A patch made mostly of helices, greasy along its middle and charged around its rim, asks two things of a binder at once. The binder has to bury oily side chains against leucine, methionine and alanine, and it has to answer the arginines, lysines and acids nearby without dragging stray charge into the greasy part. The patch here belongs to RcdA, the regulator of CtrA degradation, from Rhodospirillales; the sequence shown may be one domain of it. Every structure and every ranking described here is computed, and nothing has been measured in a laboratory.

Target, RcdA: MVTYLDSTYQEALSLTKEARDYLANRASNRHPWLKPEDRLQICCESMRLTTRLTQVVAWLLMQRAVLNGEVSLDEARKPDNRISGQGVCEPSDKLPDGADPRMVDLMGRSHQLYMRVARLDSQLDRADRAKKKAP

The starting binder is a minibinder of 94 residues that lays two long helices on this surface.

Starting binder: KKEKDDEDDEEKFMKKYEKAFENLLETLEKLLQKYEESEEEREKDKKDDDDDKEEEKKEEFRRLYRKFKKQYEEFQSNFRSVARLLERLRREER

Predicted structure:
């Protein structure tokens, strides 16, 4: 358990740094070859990317806090501390044709990572409920 | 004229997005730095069995995490506002 959380944490940190570097380079991410409507869609997808990564990192930090004794398991399982943003994060990417391949790559990796973390959170919730049901 | 109005709306959207994105990334980096600092202190404090010191660190972590959640809620609100604007613009182009 600790090992897969560490590797997932490092993947999320690395992807977040890549996304920041990409988005900070406006020459790469403006997509001047696209129509204005498509460029606005790219901006919406950039916000989806950012939201996915923020949700993932926040969740991973909470799990590390539990393992380190800084937060109780019951506190971590409260709704406010669970992975969220499903309405923004779970839908498939809506990138227009001609989107920068780096943007396509970042969006795909962020989606897979978010969905993996959401599955882990669901598994923890089922395990917690099973413990509380069994005496 | 119509092109100019559309370009002004795009610039307002981009400016709002860039500010919200920068704030969120800055907050994420600060939270990660604080967590890494806490890990270094915990490694040293394993040799100190001071219960009062550990309670202070737990309260500081909770305080930082609440601050992060507040900033995240503000970001979500901005995201919803921008998404509604984009939907309206698409509807008007019909």

On the target, Leu13, Leu53, Val57 and Leu61 supply much of the grease under helix 1, while Leu40, Cys43 and Met47 lie under the later part of helix 2. Arg20, Arg39 and Arg64 bring positive charge, and Glu37 and Glu70 bring negative charge. The starting design is the first template, and each mutant is compared with the best design so far.

The first mutant carries p.Leu25Ser and p.Lys69Tyr. In the template, binder Leu25 on helix 1 lies against target Arg20, and binder Lys69 on helix 2 hydrogen-bonds to the backbone of target Asp80. The mutant ranks worse, and the template stays. The model offers no trustworthy placement for either new side chain. Tyrosine lacks lysine's positive charge, which may matter beside an aspartate, but the two edits can't be separated.

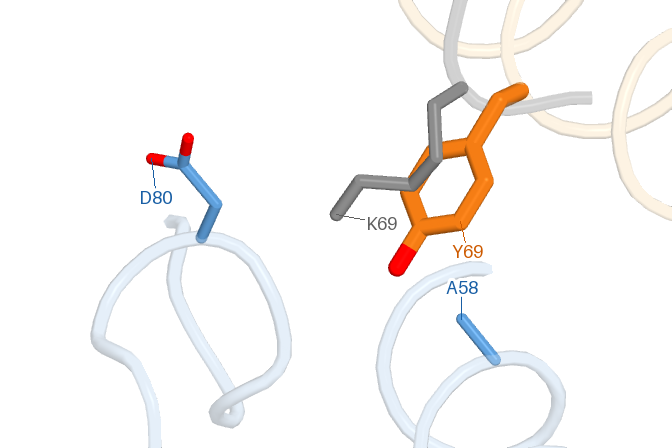
Close-up of p.Lys69Tyr, with the old side chain in gray, the new one in orange and the target's Ala58 and Asp80 in blue. Throughout, dashed lines are the polar contacts of just the one model drawn; the description keeps to bonds found in a majority of the models.

Next come p.Tyr35Val and p.Arg90Val. Binder Tyr35, toward the end of helix 1, covers target Leu61 and Arg64; binder Arg90, near the end of helix 2, hydrogen-bonds to target Gln41. This pair is also a poorer predicted binder, so the template is unchanged. No reliable new contacts can be read. Valine can't form the side-chain hydrogen bond that arginine makes, a plausible part of the loss.

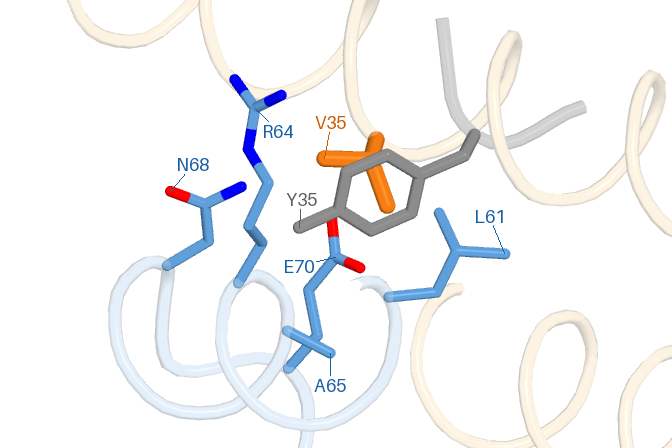
Close-up of p.Tyr35Val, with target residues Leu61, Arg64, Ala65, Asn68 and Glu70.

The third mutant combines p.Met14Ile and p.Phe61Lys. Binder Met14, early in helix 1, touches target Cys43, and binder Phe61, early in helix 2, sits on target Ala65 and Val71. The mutant ranks worse and is set aside. Its interface isn't predicted with confidence. The likelier trouble is lysine, which puts a charge where a greasy ring met two greasy neighbors.

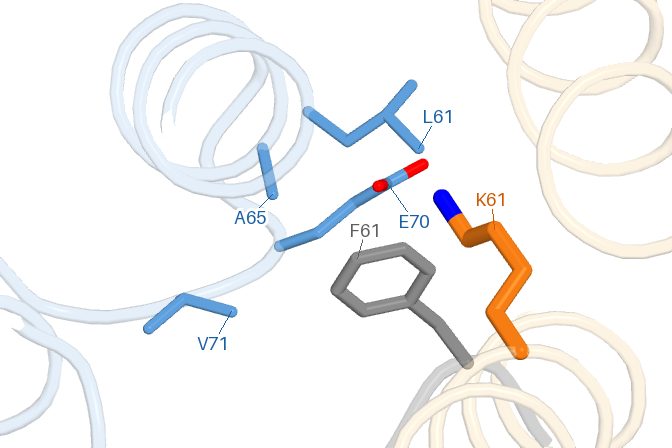
Close-up of p.Phe61Lys laid onto the earlier design's pose, with target residues Leu61, Ala65, Glu70 and Val71.

Then p.Phe75His and p.Leu89Val are tried, both on helix 2. Binder Phe75 rests on target Met47 and Thr50, while binder Leu89 is only marginally in reach of target Leu40. This mutant is a better predicted binder and becomes the template. His75 now hydrogen-bonds to target Thr50 and lies against Thr51, and Val89 reaches target Glu37. A polar ring suits a pair of threonines, which may explain part of the gain, though the edits arrived together.

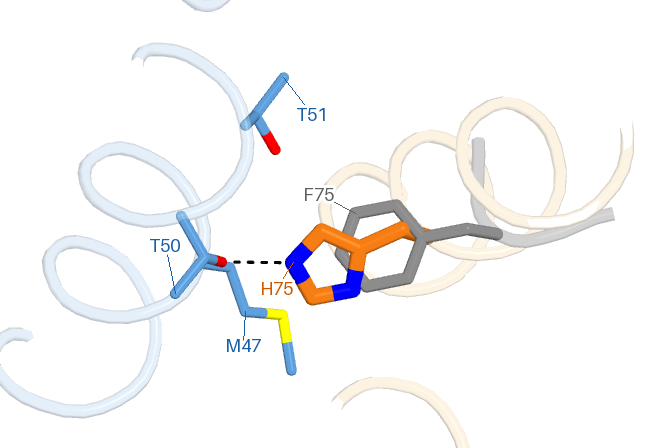
Close-up of p.Phe75His, with target residues Met47, Thr50 and Thr51.

On this new template, the next mutant has p.Leu24Asp and p.Tyr65Phe. Binder Leu24, in the middle of helix 1, packs against target Thr54; binder Tyr65 on helix 2 covers target Ala58 and Met62. It ranks worse, and the template holds. Neither new residue gets a dependable position. Aspartate swaps a greasy side chain for a charged one with no listed partner, which probably costs more than removing a tyrosine hydroxyl.

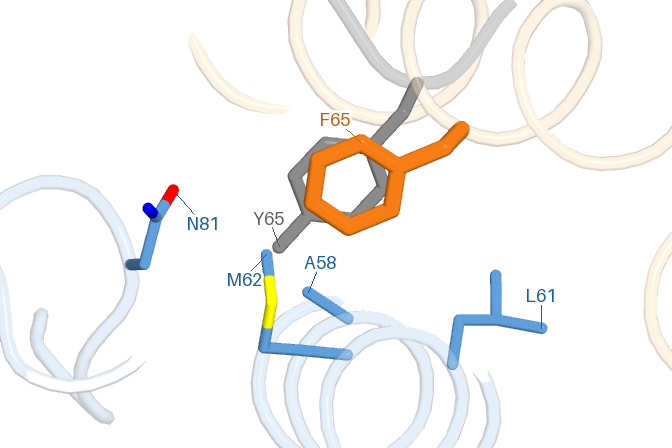
Close-up of p.Tyr65Phe, with target residues Ala58, Leu61, Met62 and Asn81.

The two edits p.Phe21Tyr and p.Tyr35Phe move a hydroxyl from one end of helix 1 toward the other. Binder Phe21 contacts target Leu23 and Thr50, and binder Tyr35 contacts Leu61, Arg64 and Ala65. The result is a poorer predicted binder, and neither edit is kept. The new contacts are too uncertain to describe. Phe35 has lost the polar group that Tyr35 could offer to a partly charged neighborhood, a possible reason and no more.

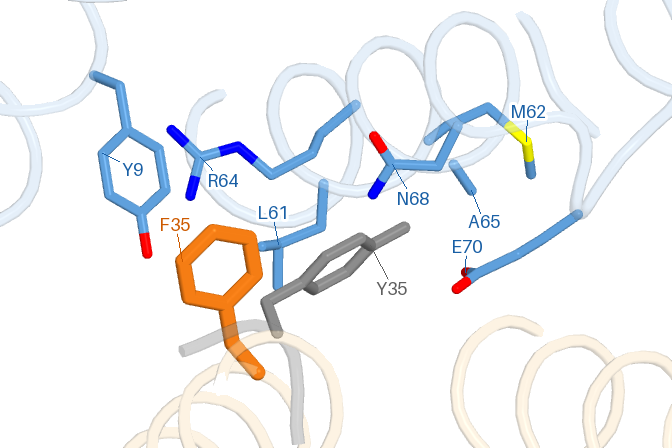
Close-up of p.Tyr35Phe, with target residues Tyr9, Leu61, Met62, Arg64, Ala65, Asn68 and Glu70.

With p.Phe61Tyr and p.Val82Trp, helix 2 is changed at both ends of its contact surface. Phe61 still meets target Ala65 and Val71, and binder Val82 nestles among target Leu40, Cys43, Cys44 and Met47. The mutant ranks worse, leaving the template as it was. The prediction gives no firm pose. Tryptophan is far larger than valine, and a spot lined by four target residues may not have room for it.

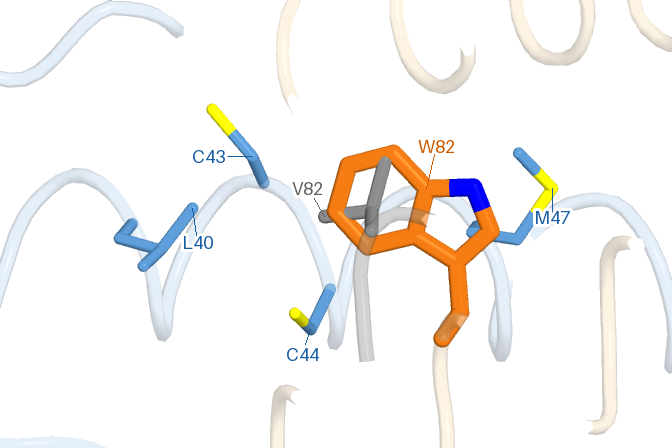
Close-up of p.Val82Trp, with target residues Leu40, Cys43, Cys44 and Met47.

Two conservative edits follow, p.Glu29Asp and p.Arg42Lys. Binder Glu29 on helix 1 forms a salt bridge with target Arg20. Binder Arg42, at the far end of that helix, lies on target Asn68 and hydrogen-bonds to its backbone. Keeping both charges doesn't help: this is a poorer predicted binder, and the template stands. Asp29 retains the salt bridge, but Lys42 finds no lasting partner on the target, and binder Tyr17 loses its contacts with target Ser46. Lysine, with one charged amine in place of arginine's broader group, may hold this edge less well.

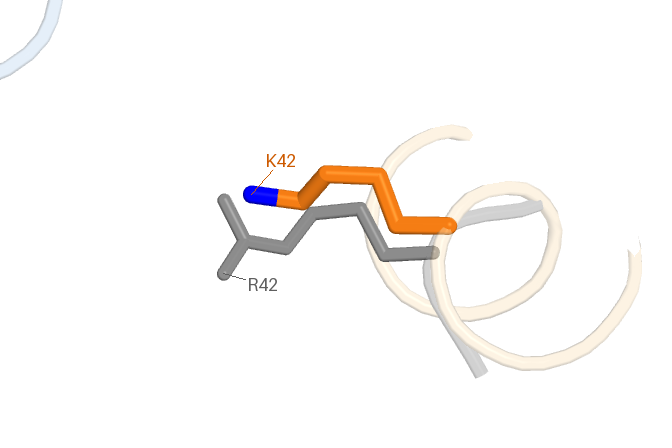
Close-up of p.Arg42Lys, with the old binder laid onto the new pose and no target residue close enough to be drawn.

The next pair is p.Gln76Arg and p.Leu85Ile, both on helix 2. Binder Gln76 is just within reach of target Gly85, and binder Leu85 packs against target Leu40. This one ranks far worse, and the template remains. Since no confident arrangement comes out, the contacts don't explain so large a drop, least of all for isoleucine, which is as greasy as leucine.

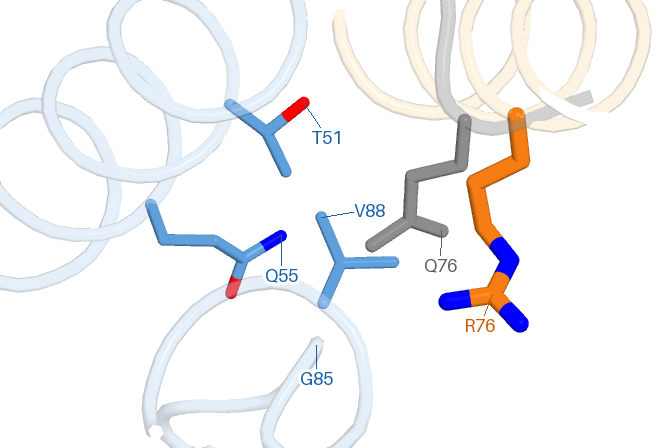
Close-up of p.Gln76Arg, with target residues Thr51, Gln55, Gly85 and Val88.

Now p.Asn78Glu and p.Arg90His. Binder Asn78 touches target Met47. In the current template, Arg90 does more than it did at the start: it forms a salt bridge with target Glu37 as well as a hydrogen bond to Gln41. The mutant is a poorer predicted binder and goes no further. Its new contacts can't be trusted. Histidine usually carries little positive charge, so a weaker answer to Glu37 is a reasonable suspicion.

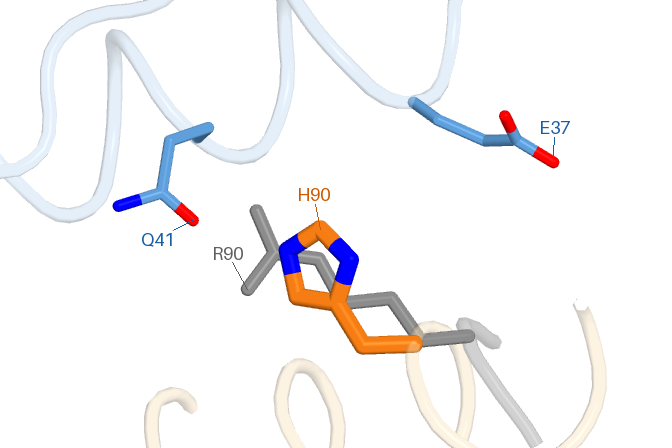
Close-up of p.Arg90His, with target residues Glu37 and Gln41.

Position 90 changes again with p.Arg90Asn, joined by p.Gln76Tyr. The old residues are those just met, Gln76 at the margin near target Gly85 and Arg90 on Glu37 and Gln41. The mutant ranks worse, and the template is kept. Again the model is unsure of the pose. Asparagine is polar but uncharged, so it can't replace the salt bridge to Glu37.

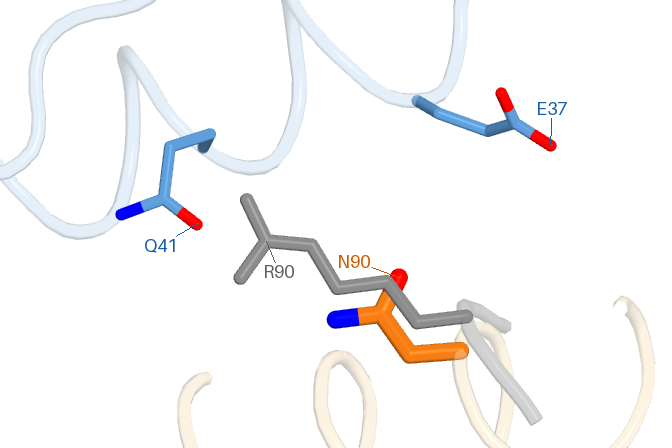
Close-up of p.Arg90Asn, with target residues Glu37 and Gln41.

Here p.Arg42Lys returns, this time with p.Arg90Ala. Arg42 holds the backbone of target Asn68, and Arg90 holds Glu37 and Gln41. Together the edits make a poorer predicted binder, so both arginines stay in the template. Lys42 does find a salt bridge this time, with target Glu70, while Ala90 has no steady contact at all. The missing charge at 90 is the clearest loss, although Tyr17 also lets go of Ser46.

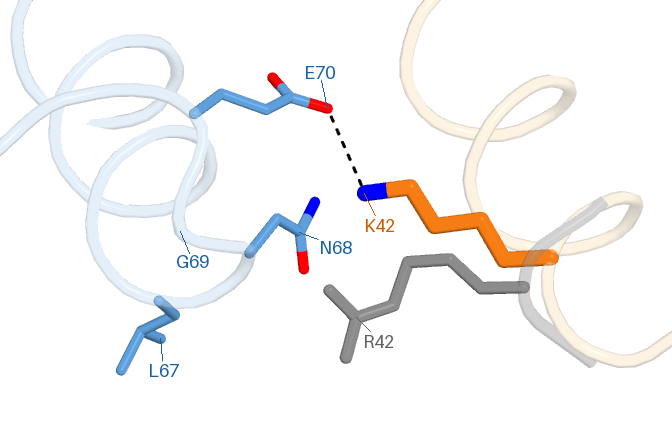
Close-up of p.Arg42Lys, with target residues Leu67, Asn68, Gly69 and Glu70.

The edits p.Glu7Tyr and p.Phe79Met come next. Binder Glu7, near the start of helix 1, has no steady target contact; binder Phe79 on helix 2 spreads over target Met47, Arg48 and Val88. The mutant ranks worse and isn't carried forward. Tyr7 gains a contact with target Arg39, but Met79 keeps only Val88. Methionine is greasy too, yet it lacks the flat ring that appears to cover this area.

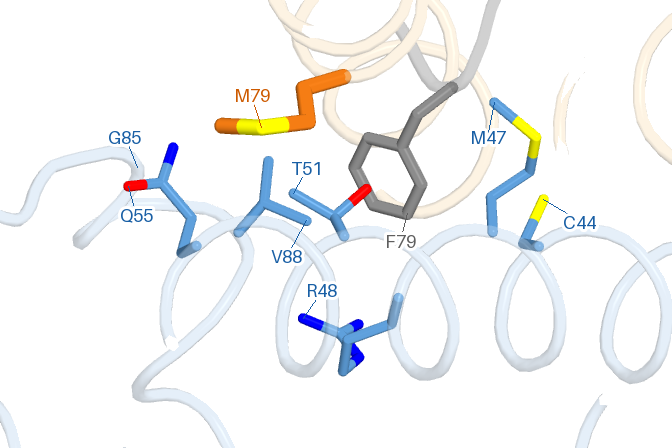
Close-up of p.Phe79Met, with target residues Cys44, Met47, Arg48, Thr51, Gln55, Gly85 and Val88.

Next, p.Tyr17Ile and p.Phe21Tyr alter neighboring turns of helix 1. Binder Tyr17 touches target Ser46 and Met47 and hydrogen-bonds to Thr50 and the backbone of Ser46; Phe21 packs on Leu23 and Thr50. This mutant is a far better predicted binder and becomes the template. The binder shifts on the target. Ile17 keeps only Met47, while Tyr21 keeps its old contacts and adds Ser46 and Met47. Perhaps Tyr21, greasy and polar at once, takes over much of Tyr17's role. The earlier mutant with p.Phe21Tyr fared poorly, so the partner edit seems to matter.

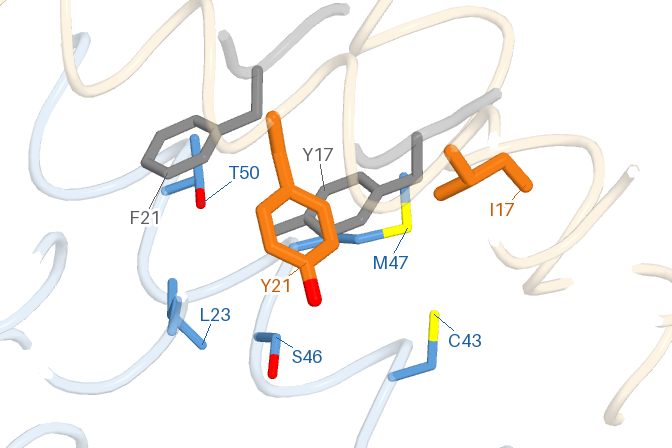
Close-up of p.Tyr17Ile and p.Phe21Tyr, with target residues Leu23, Cys43, Ser46, Met47 and Thr50.

Two edits at the fringe follow, p.Lys19Ile and p.Ala83Val. Binder Lys19 only grazes target Arg26, and binder Ala83 only grazes Cys44. The mutant ranks about level with the template, which is retained. Ile19 and Val83 graze the same two residues, so it makes sense that little changes.

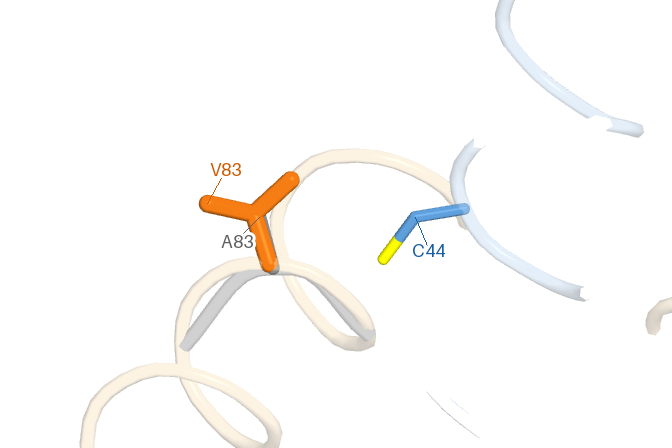
Close-up of p.Ala83Val, with target residue Cys44.

Now p.Leu85Phe is paired with p.Arg90Tyr. Leu85 lies on target Leu40, and Arg90 still has its salt bridge to Glu37 and its hydrogen bond to Gln41. The pair ranks far worse and is dropped. Phe85 stays on Leu40, but Tyr90 merely skims Gln41. Losing the charge opposite Glu37 is the plainest candidate, though binder Leu32 and Glu36 also lose contacts with target Tyr9.

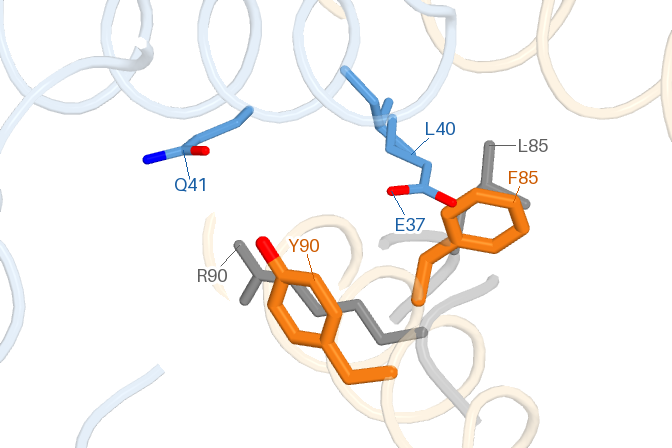
Close-up of p.Leu85Phe and p.Arg90Tyr, with target residues Glu37, Leu40 and Gln41.

The next mutant has p.Tyr72His and p.Arg90Asn. Binder Tyr72, midway along helix 2, packs on target Thr51 and Thr54 and hydrogen-bonds to Gln55. It too is a far poorer predicted binder, and the template is untouched. His72 actually shows more hydrogen bonds, reaching Thr54, Gln55 and the backbone of Thr51, so its own contacts don't account for the fall. Asn90 hardly meets Glu37, and that lost salt bridge may contribute.

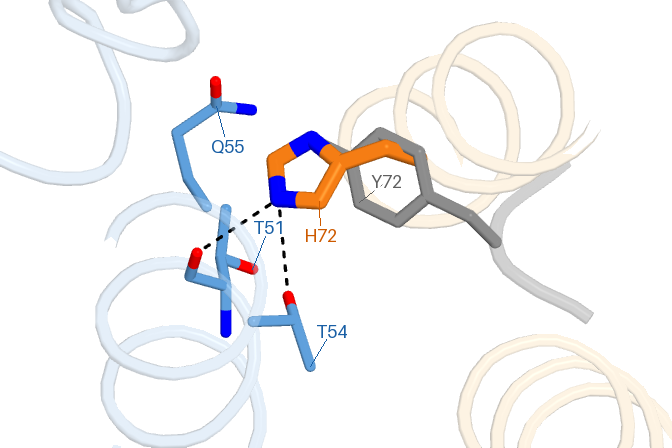
Close-up of p.Tyr72His, with target residues Thr51, Thr54 and Gln55.

Then come p.Met14Glu and p.Lys57Val. Met14 rests on target Cys43, and binder Lys57, near the start of helix 2, has no steady target contact. The mutant ranks better and becomes the template. Glu14 forms salt bridges with target Arg30 and Arg39, while Val57 still touches nothing steadily. Opposite charges meeting at position 14 are the likeliest source of the gain, though Val57 can't be ruled out.

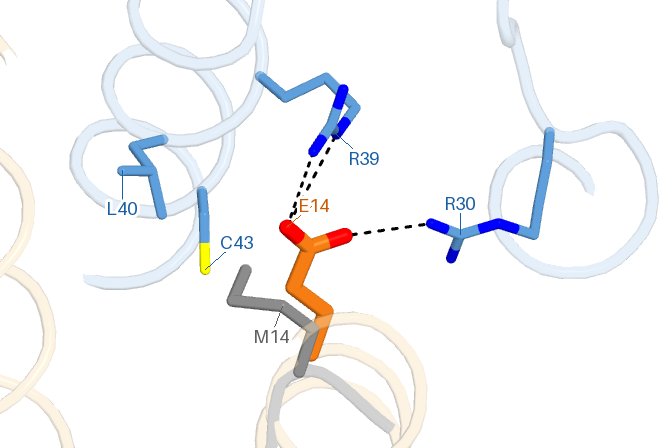
Close-up of p.Met14Glu, with target residues Arg30, Arg39, Leu40 and Cys43.

From there, p.Glu14Asp and p.Leu28Phe are tried. Glu14 has its two arginines, and binder Leu28 on helix 1 sits against target Leu53, Thr54 and Val57. This mutant ranks far worse, and the template is not replaced. Neither new side chain is placed with confidence. Aspartate is shorter and phenylalanine bulkier than what they replace, so a misfit in size is possible at either position.

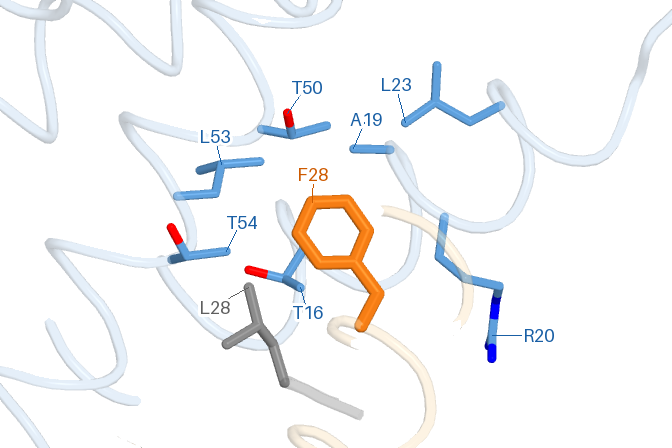
Close-up of p.Leu28Phe, with target residues Thr16, Ala19, Arg20, Leu23, Thr50, Leu53 and Thr54.

The overall best is therefore the template carrying Glu14, Ile17, Tyr21, Val57, His75 and Val89, a far better predicted binder than the starting design.

Final binder: KKEKDDEDDEEKFEKKIEKAYENLLETLEKLLQKYEESEEEREKDKKDDDDDKEEEVKEEFRRLYRKFKKQYEEHQSNFRSVARLLERVRREER

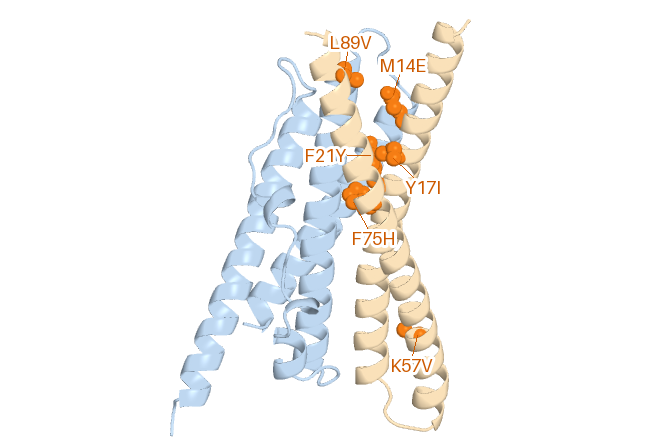
The whole final complex, with the target in pale blue, the binder in pale orange and the side chains that differ from the start as orange spheres.

What does this target want? The predictions favor a greasy core on helix 1, with Leu24, Leu25, Leu28, Leu31 and Leu32 of the binder lying over the target's own leucines, Val57 and the threonines between them. Around that core they favor acids facing arginines: Glu14 toward Arg30 and Arg39, Glu29 toward Arg20, Glu39 toward Arg64. Tyr21 and Tyr35 suit places where grease and polar groups mix.

On helix 2, Phe61, Phe79, Val82 and Leu85 call for greasy side chains of the right size, and His75 fits among the target's threonines. Arg90 has the most consistent record: valine, histidine, asparagine, alanine and tyrosine all appear in poorer mutants, always beside another edit. A positive charge facing Glu37 looks worth keeping. Arg42 is a softer case, since lysine was never tried there alone.

The predictions advise against putting charge into greasy contacts, as with Asp24 or Lys61, and against assuming that a similar residue will do, as with Ile85 or Asp14. They also suggest caution with large side chains in tight spots, such as Trp82 or Phe28. Because the edits came in pairs, each of these lessons is a lead to test one change at a time.